Mutating a minibinder against a Pseudomonas immunity protein

The target is immunity protein 22 of a polymorphic toxin system from Pseudomonas, possibly just one domain of it.

Target sequence: MGSNKIVSIWTANTNWEPSTLRDVMSPEHSDDGDFLGSEFSEAFSLGFIDDDTVEADKIEPTNSLIDAIDGCSYDFDIASDMKNKNTPLTEAPIDTIVAIYDYSFSGTPKTTKIRNNLFTYRGRFEYQ

Starting binder, 64 residues: QRERSRREGRFRAPYPSSLSFRERFDVFLLFRRALREAGPAAKNYSTRARVLAAAIARVRRARQ

Co-folded model of the target and the binder:
Amino acid sequence: MGSNKIVSIWTANTNWEPSTLRDVMSPEHSDDGDFLGSEFSEAFSLGFIDDDTVEADKIEPTNSLIDAIDGCSYDFDIASDMKNKNTPLTEAPIDTIVAIYDYSFSGTPKTTKIRNNLFTYRGRFEYQ
Amino acid sequence: QRERSRREGRFRAPYPSSLSFRERFDVFLLFRRALREAGPAAKNYSTRARVLAAAIARVRRARQ
């Protein structure tokens, strides 16, 4: 599969401490040493994710995906693509951003619960 | 025109390969907090590079 330079974006409104998000995003290993992924990757059925491609953080509450990705790698390019696609404001505030680079999420499931908080897939964006 | 576009959109943090996932997470958290404090200067590449270097150094000191 040839690579487009893309990023897949998820958001949530969790009211978590940053350390809780870190734990949810952190990879785990089986008793046999196999890479199991993280709570996040299991929740969205992502399979193997290269840890170096993940940027995630708690953010000041916003309805804007452009605000949410500010400070992420390639954020100016991502914001430009969000504008070109007329990416809508979220209906509810978000306080959590998850970006996985060079990974094209299927889109299913669009929303799932992680520790009783809804995470929502927002789209795939180009940064090159 | 491509030069302007490439520079404005091309900041990719040069994280050391020796950082664990948890350390990289903490670097990114510190980096974004510092960018928020920098206001409009946060769009400046040299400001981002300096802020990132400081975040990396802080996380490395904390693990020792």
């Amino acid at each position: 599969m040839g690579s487009n330079k893309i990023v897949s974006i998820w958001t949530a409104n969790t009211n978590w401490e940053p350390s809780t998000l870190r734990d949810v995003m952190s990879p785990e290993h089986s008793d046999d040493g196999d890479f199991l992924g993280s709570e996040f990757s299991e929740a969205f059925s992502l399979g193997f994710i290269d840890d170096d491609t993940v940027e995630a953080d708690k953010i000041e509450p916003t309805n804007s995906l452009i605000d949410a990705i500010d400070g992420c790698s390639y954020d100016f390019d991502i914001a430009s693509d969000m504008k070109n696609k007329n990416t809508p404001l979220t209906e509810a505030p978000i306080d959590t951003i998850v970006a996985i680079y060079d990974y094209s999420f299927s889109g299913t499931p669009k929303t799932t619960k992680i520790r009783n908080n809804l995470f929502t897939y927002r789209g795939r964006f180009e940064y090159q | 025109q491509r030069e302007r576009s490439r520079r404005e959109g091309r900041f990719r943090a040069p994280y050391p390969s020796s950082l664990s996932f948890r350390e990289r997470f903490d670097v990114f958290l510190l980096f974004r907090r510092a960018l928020r404090e920098a206001g409009p200067a946060a769009k400046n590449y040299s400001t981002r590079a300096r802020v990132l270097a400081a975040a990396i150094a802080r996380v490395r000191r904390a693990r020792q």

All structures and binding effects here are computed, and none has been measured.

With R22Q applied to the starting binder, predicted binding is reduced. The binder's R22, in its first helix, lies against the target's own R22 and forms a salt bridge with the target's D23. Glutamine removes the like-charge pairing and hydrogen bonds to the target's S26, but gives up the bridge. That seems a poor trade, and the starting sequence remains the best design so far.

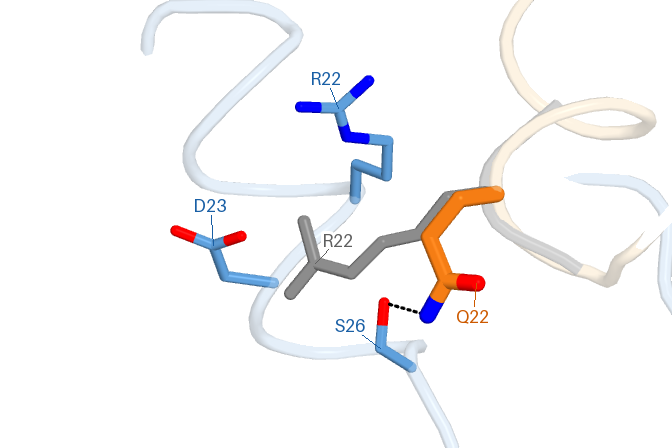
R22Q beside target residues R22, D23 and S26, with the old side chain gray, the new one orange and the target blue. Here and below, any dashes link polar atoms that lie close in one sampled model; the description keeps to bonds found in a majority of the models.

When F21M is introduced into the starting design, predicted binding declines sharply. F21, also in the first helix, rests against the target's M25, S26, P27, D51 and V54. With methionine, the binder cannot be placed reliably on the target. Both residues are hydrophobic, so the site probably needs the breadth and rigidity of a ring.

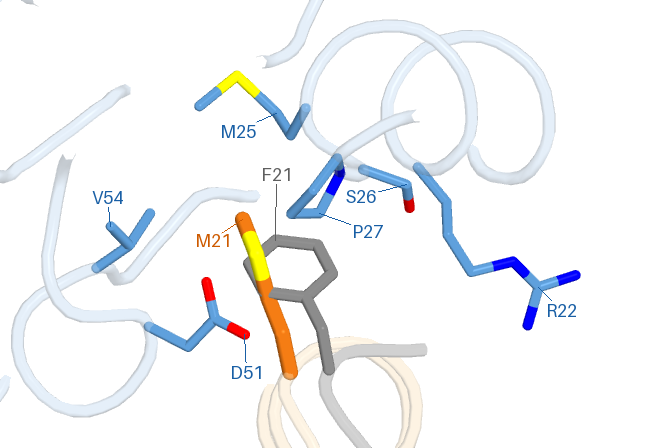
F21M with target residues R22, M25, S26, P27, D51 and V54.

The computed outcome of F28I is a much less stable complex. Further along the same helix, F28 covers the target's E55, A56 and D57 on a strand, and G71 and C72 on a loop. Isoleucine makes no lasting contact, and the binder's R24 also loses its hydrogen bond to the backbone of target D52. A shorter, branched side chain apparently cannot span the strand and loop.

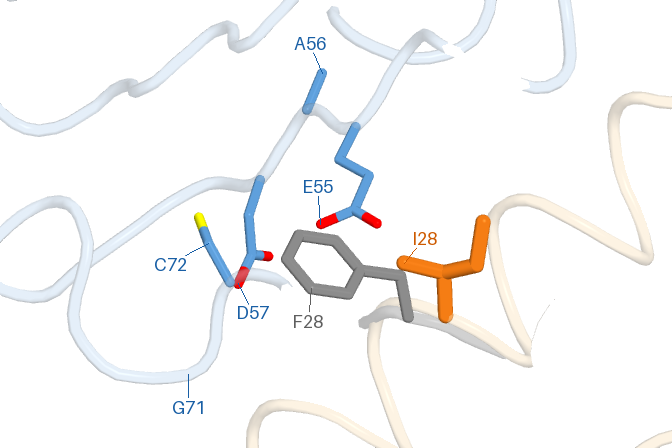
F28I with target residues E55, A56, D57, G71 and C72.

The next candidate pairs F11V with F21L, and is predicted to be a far weaker binder than the start. F11 sits in a binder loop, where its backbone hydrogen bonds to that of the target's Y74. The variant has no dependable bound structure to inspect. Losing the F21 ring is the likelier cause, given the methionine result, but a contribution from F11V cannot be excluded.

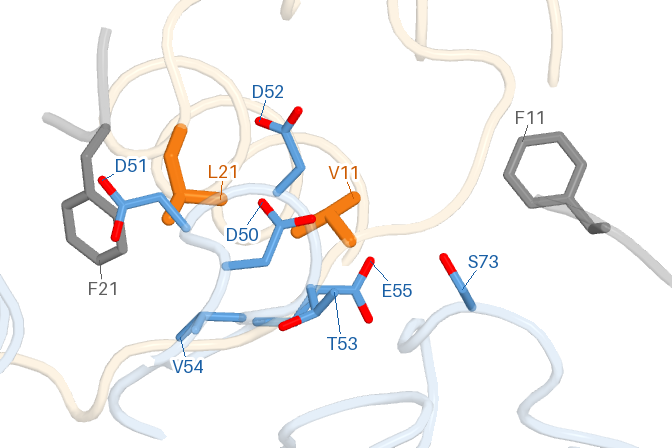
F21L and F11V laid onto the earlier design's pose, with target residues D50, D51, D52, T53, V54, E55 and S73.

Changing R22H and L29N together loosens the binder's modelled hold. Histidine hydrogen bonds to the target's R22 and S26, but has no salt bridge to D23. On the same helix, position 29 trades leucine's hydrophobic contact with target P18 for asparagine resting against D57. Either loss could be responsible.

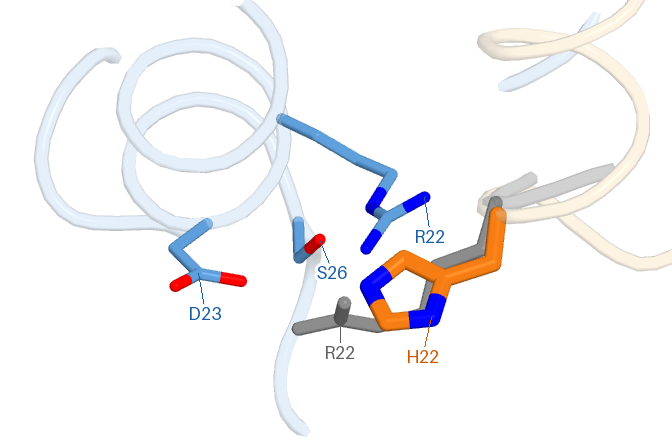
R22H with target residues R22, D23 and S26.

F25M probably makes a much worse binder. F25 lies between F21 and F28 on the helix face, against the target's L21, R22 and A56. Methionine keeps those partners and even reaches the target's M25, although the binder's F28 slips off G71. The contacts alone hardly explain so large a drop. Perhaps the ring fills the space better and helps position its neighbor.

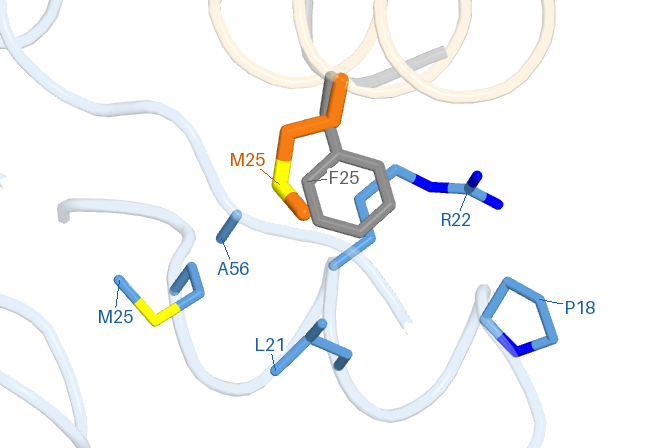
F25M with target residues P18, L21, R22, M25 and A56.

With F28A applied, binding is presumably greatly reduced. Alanine removes the ring that covered target E55 through D57, G71 and C72, and no convincing complex emerges. Together with the isoleucine result, this suggests that position 28 needs a large, flat side chain.

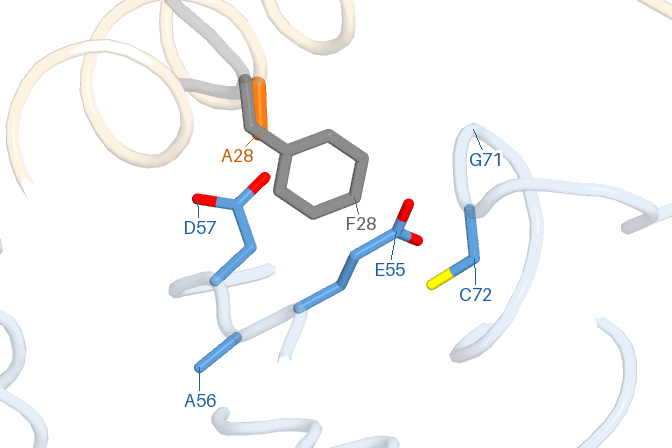
F28A with target residues E55, A56, D57, G71 and C72.

When R22A and L29S go into the starting design, predicted binding holds about steady. Alanine still touches the target's R22, with neither the like-charge pairing nor the D23 bridge. Serine leaves target P18 and hydrogen bonds to D57. So the D23 bridge appears dispensable in some settings, perhaps because the new hydrogen bond compensates. Neither mutation is kept.

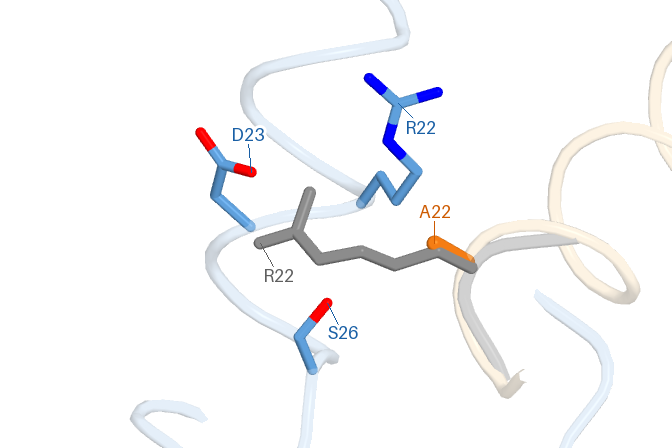
R22A with target residues R22, D23 and S26.

Combining R10S and R36K stabilizes the computed complex. In the binder's loop, R10 only leaned on the target's terminal Q128, whereas serine sits against Y74 and hydrogen bonds to D77, including its backbone. In the first helix, K36 forms a salt bridge with target E60, which R36 merely touched. The binder's R32 also gains a hydrogen bond to the backbone of target K58. Both new side chains suit their acidic partners, and the credit cannot be divided. This becomes the best design so far, and both mutations carry forward.

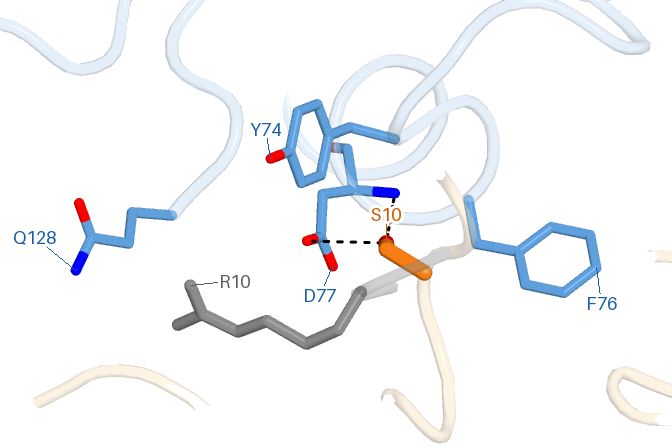
R10S with target residues Y74, F76, D77 and Q128.

Built from that design, the candidate with R24K and K36E is expected to be the weaker binder. At helix position 24, lysine preserves arginine's salt bridge to target D52 but lies less snugly against it. Glutamate at 36 loses the bridge to target E60 and finds no other steady partner. Placing an acid near an acid is a plausible cause, though R24K may contribute.

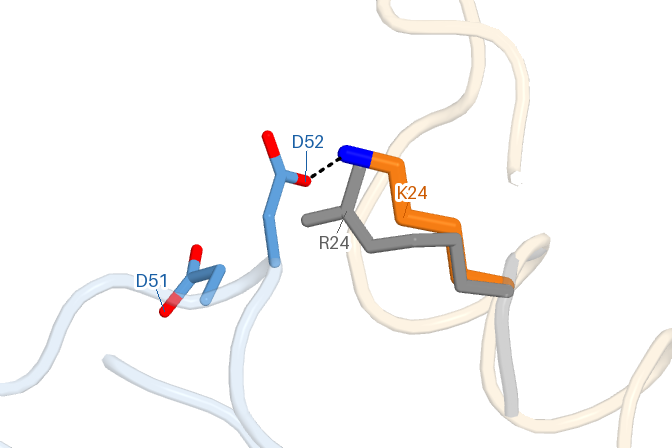
R24K with target residues D51 and D52.

The change F25E makes the predicted hold far looser. The phenylalanine's contacts with target L21, R22 and A56 give way to a binder with no well-defined position. The nearby arginine might seem to invite an acid, but burying a charge against leucine and alanine is likely to be costly.

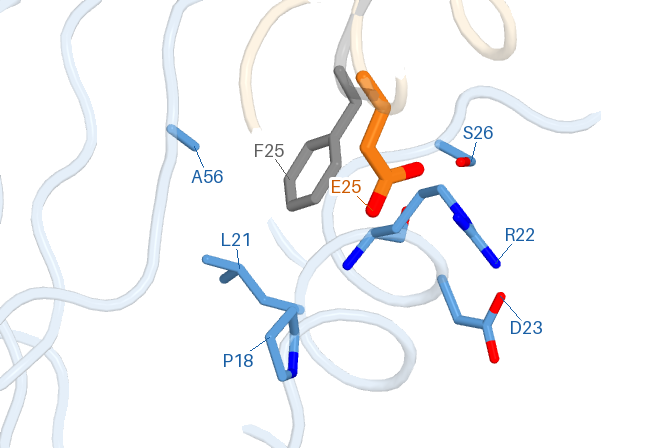
F25E laid onto the earlier design's pose, with target residues P18, L21, R22, D23, S26 and A56.

F21R with F25Q probably gives a far poorer binder. These mutations replace the rings that cover the target's M25, P27 and V54 and its L21 and A56, and the modelled placement becomes unreliable. Polar groups are presumably ill suited to this largely nonpolar surface, although the two effects cannot be separated.

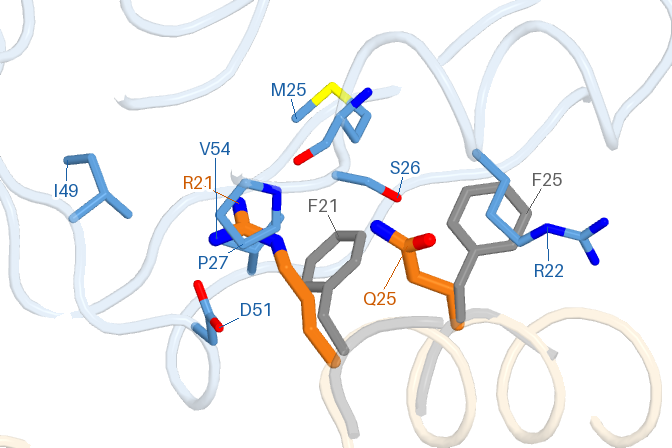
F21R and F25Q laid onto the earlier design's pose, with target residues R22, M25, S26, P27, I49, D51 and V54.

With R22Y and R33K applied, predicted binding is greatly reduced. Tyrosine lies against target R22 and S26 and hydrogen bonds to D23 and S26, but cannot form the salt bridge. R33, in the first helix, bridges to target D57 in the best design so far, while lysine makes no stable contact. The binder's R32 loses its bond to the target's K58 backbone and settles against G71, and the binder's L29 reaches D57. The added packing apparently does not make up for the lost electrostatics on both sides of the phenylalanines.

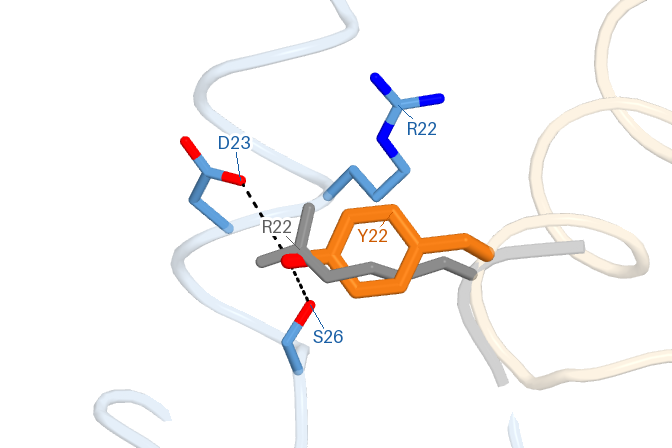
R22Y with target residues R22, D23 and S26.

When L29R and K43R are introduced, computed binding stays about the same. Arginine at 29 keeps the contact with target P18 and adds a salt bridge to D57. In a binder loop, R43 rests on target F76, which K43 only grazed. Meanwhile, the binder's R48 loses contact with F76 and its R32 gains contact with G71. Since R32 and R33 already pair with D57, another positive charge may add little. These mutations are left behind.

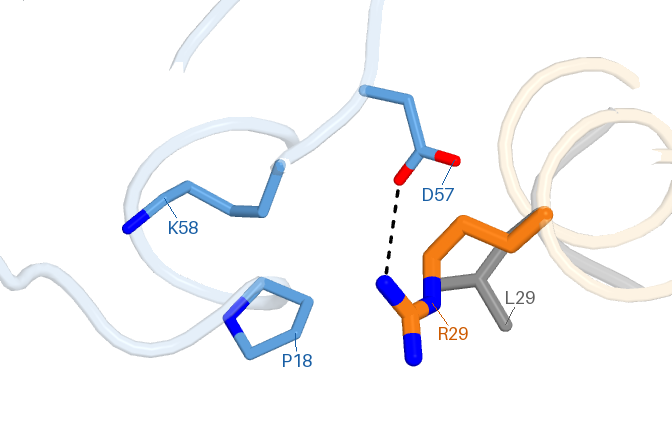
L29R with target residues P18, D57 and K58.

The predicted outcome of F25L is a strongly destabilized complex. Leucine is hydrophobic, yet putting it where the ring met target L21, R22 and A56 leaves no trustworthy binding arrangement. As with methionine, being nonpolar seems insufficient without phenylalanine's size and shape.

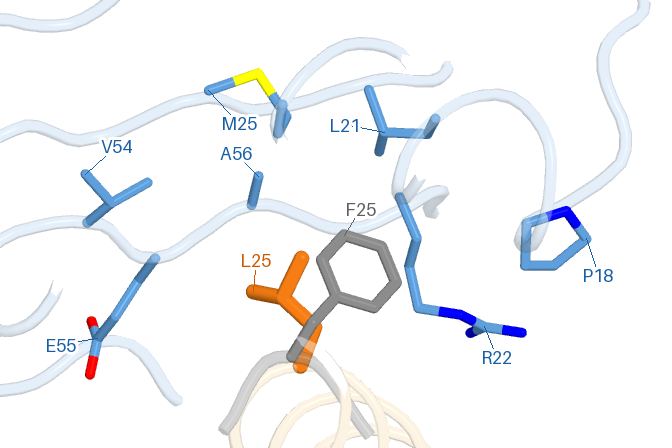
F25L laid onto the earlier design's pose, with target residues P18, L21, R22, M25, V54, E55 and A56.

The R22T and D26E candidate is modelled as a weaker binder than the best design so far. Threonine only brushes the target's R22 and loses the links to D23 and S26. One helical turn along, D26 forms a salt bridge with the target's R22, but glutamate holds no steady contact despite having the same charge. Side-chain length may matter here, though D26E is not tested alone.

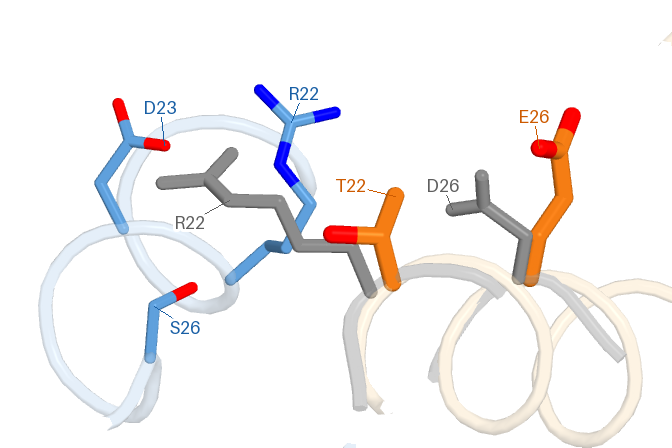
R22T and D26E with target residues R22, D23 and S26.

The change P14V tightens the predicted hold. Neither proline nor valine at this loop position makes steady contact with the target. The binder's S10 even loses its packing against target Y74, as its R48 does against F76, so the contacts do not explain the gain. Releasing proline's backbone constraint might let the loop settle more comfortably. V14 is kept, giving a new best design so far.

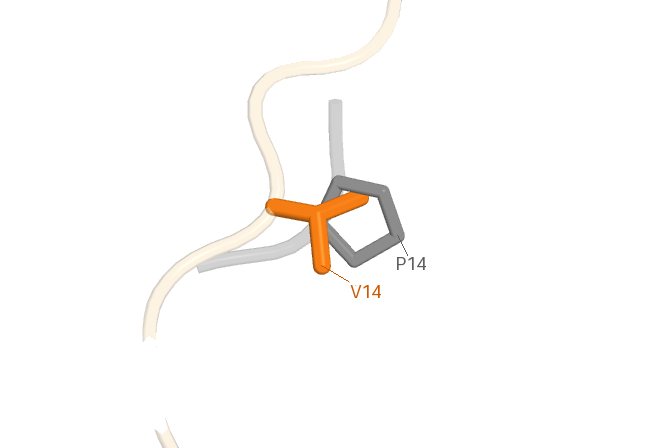
P14V, with no target residue close enough to be drawn.

Adding F11Y and A13V probably makes a worse binder. Both loop positions keep their backbone hydrogen bonds, 11 to target Y74 and 13 to target S73, and valine adds packing against S73. The bond to the target's K58 backbone passes from the binder's R32 to its R33. Nothing here clearly accounts for the decline, though extra bulk might strain the loop.

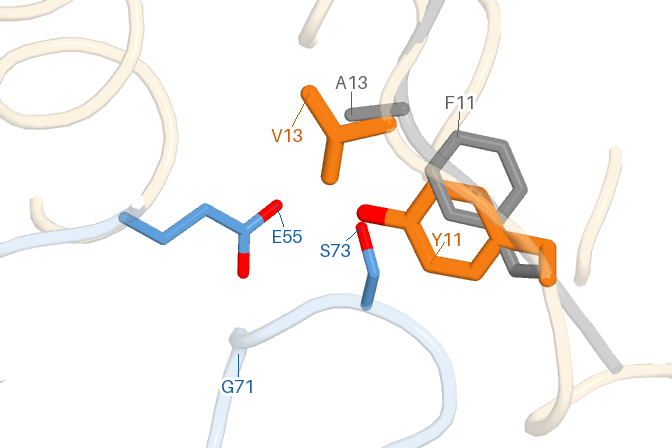
A13V and F11Y with target residues E55, G71 and S73.

With R32T applied, binding is presumably much reduced. From the first helix, R32 lies against target D57, forms a salt bridge with it, and hydrogen bonds to the backbones of K58 and D70. Threonine has neither the charge nor the reach to do this, which probably explains why no credible complex is found.

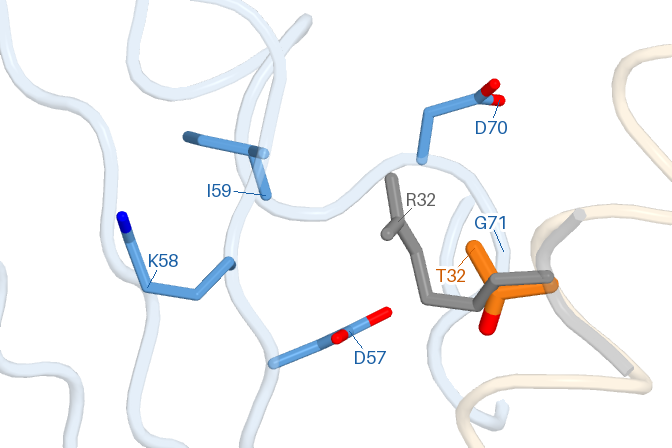
R32T laid onto the earlier design's pose, with target residues D57, K58, I59, D70 and G71.

The best design overall carries R10S, P14V and R36K. It is predicted to bind far better than the start, with a confidently modelled interface.

Final sequence: QRERSRREGSFRAVYPSSLSFRERFDVFLLFRRALKEAGPAAKNYSTRARVLAAAIARVRRARQ

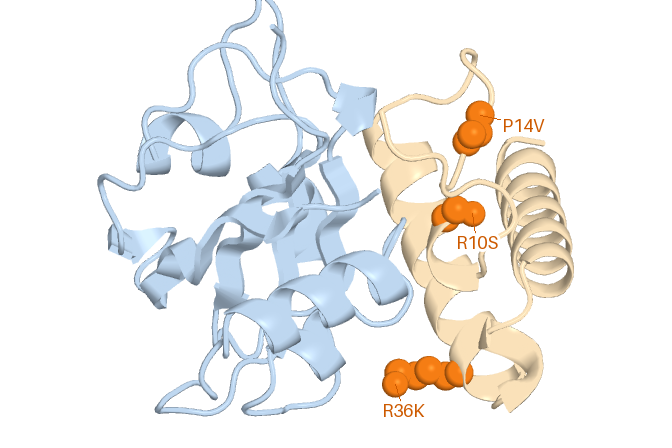
The whole final complex, with the target pale blue, the binder pale orange and the side chains that differ from the start as orange spheres.

For this target, the predictions favor a row of phenylalanines along one helix face: F21 against the target's M25, P27 and V54, F25 against L21, R22 and A56, and F28 across E55 to D57, G71 and C72. Every candidate replacing one of them fares far worse, even with another hydrophobic residue. They also favor a long, positive side chain at 32, where arginine links the target's D57 to nearby backbone.

Around that core, the final model pairs complementary charges: binder R7 with target D77, R22 with D23, R24 with D52, R33 with D57, R48 with D75, and D26 with the target's R22. Most are not tested individually. Arginine is the safest choice tried at 22, although alanine is tolerated alongside S29, and position 29 appears fairly permissive.

In the loop, the predictions favor valine over proline at 14, and retaining F11 and A13, whose backbones bond to target Y74 and S73. S10 and K36 are favored as a pair, though neither is among the final model's steady contacts. The changes to avoid are replacing any of the three core rings or shortening R32, and probably also putting an acid at 36 or enlarging 11 and 13 together.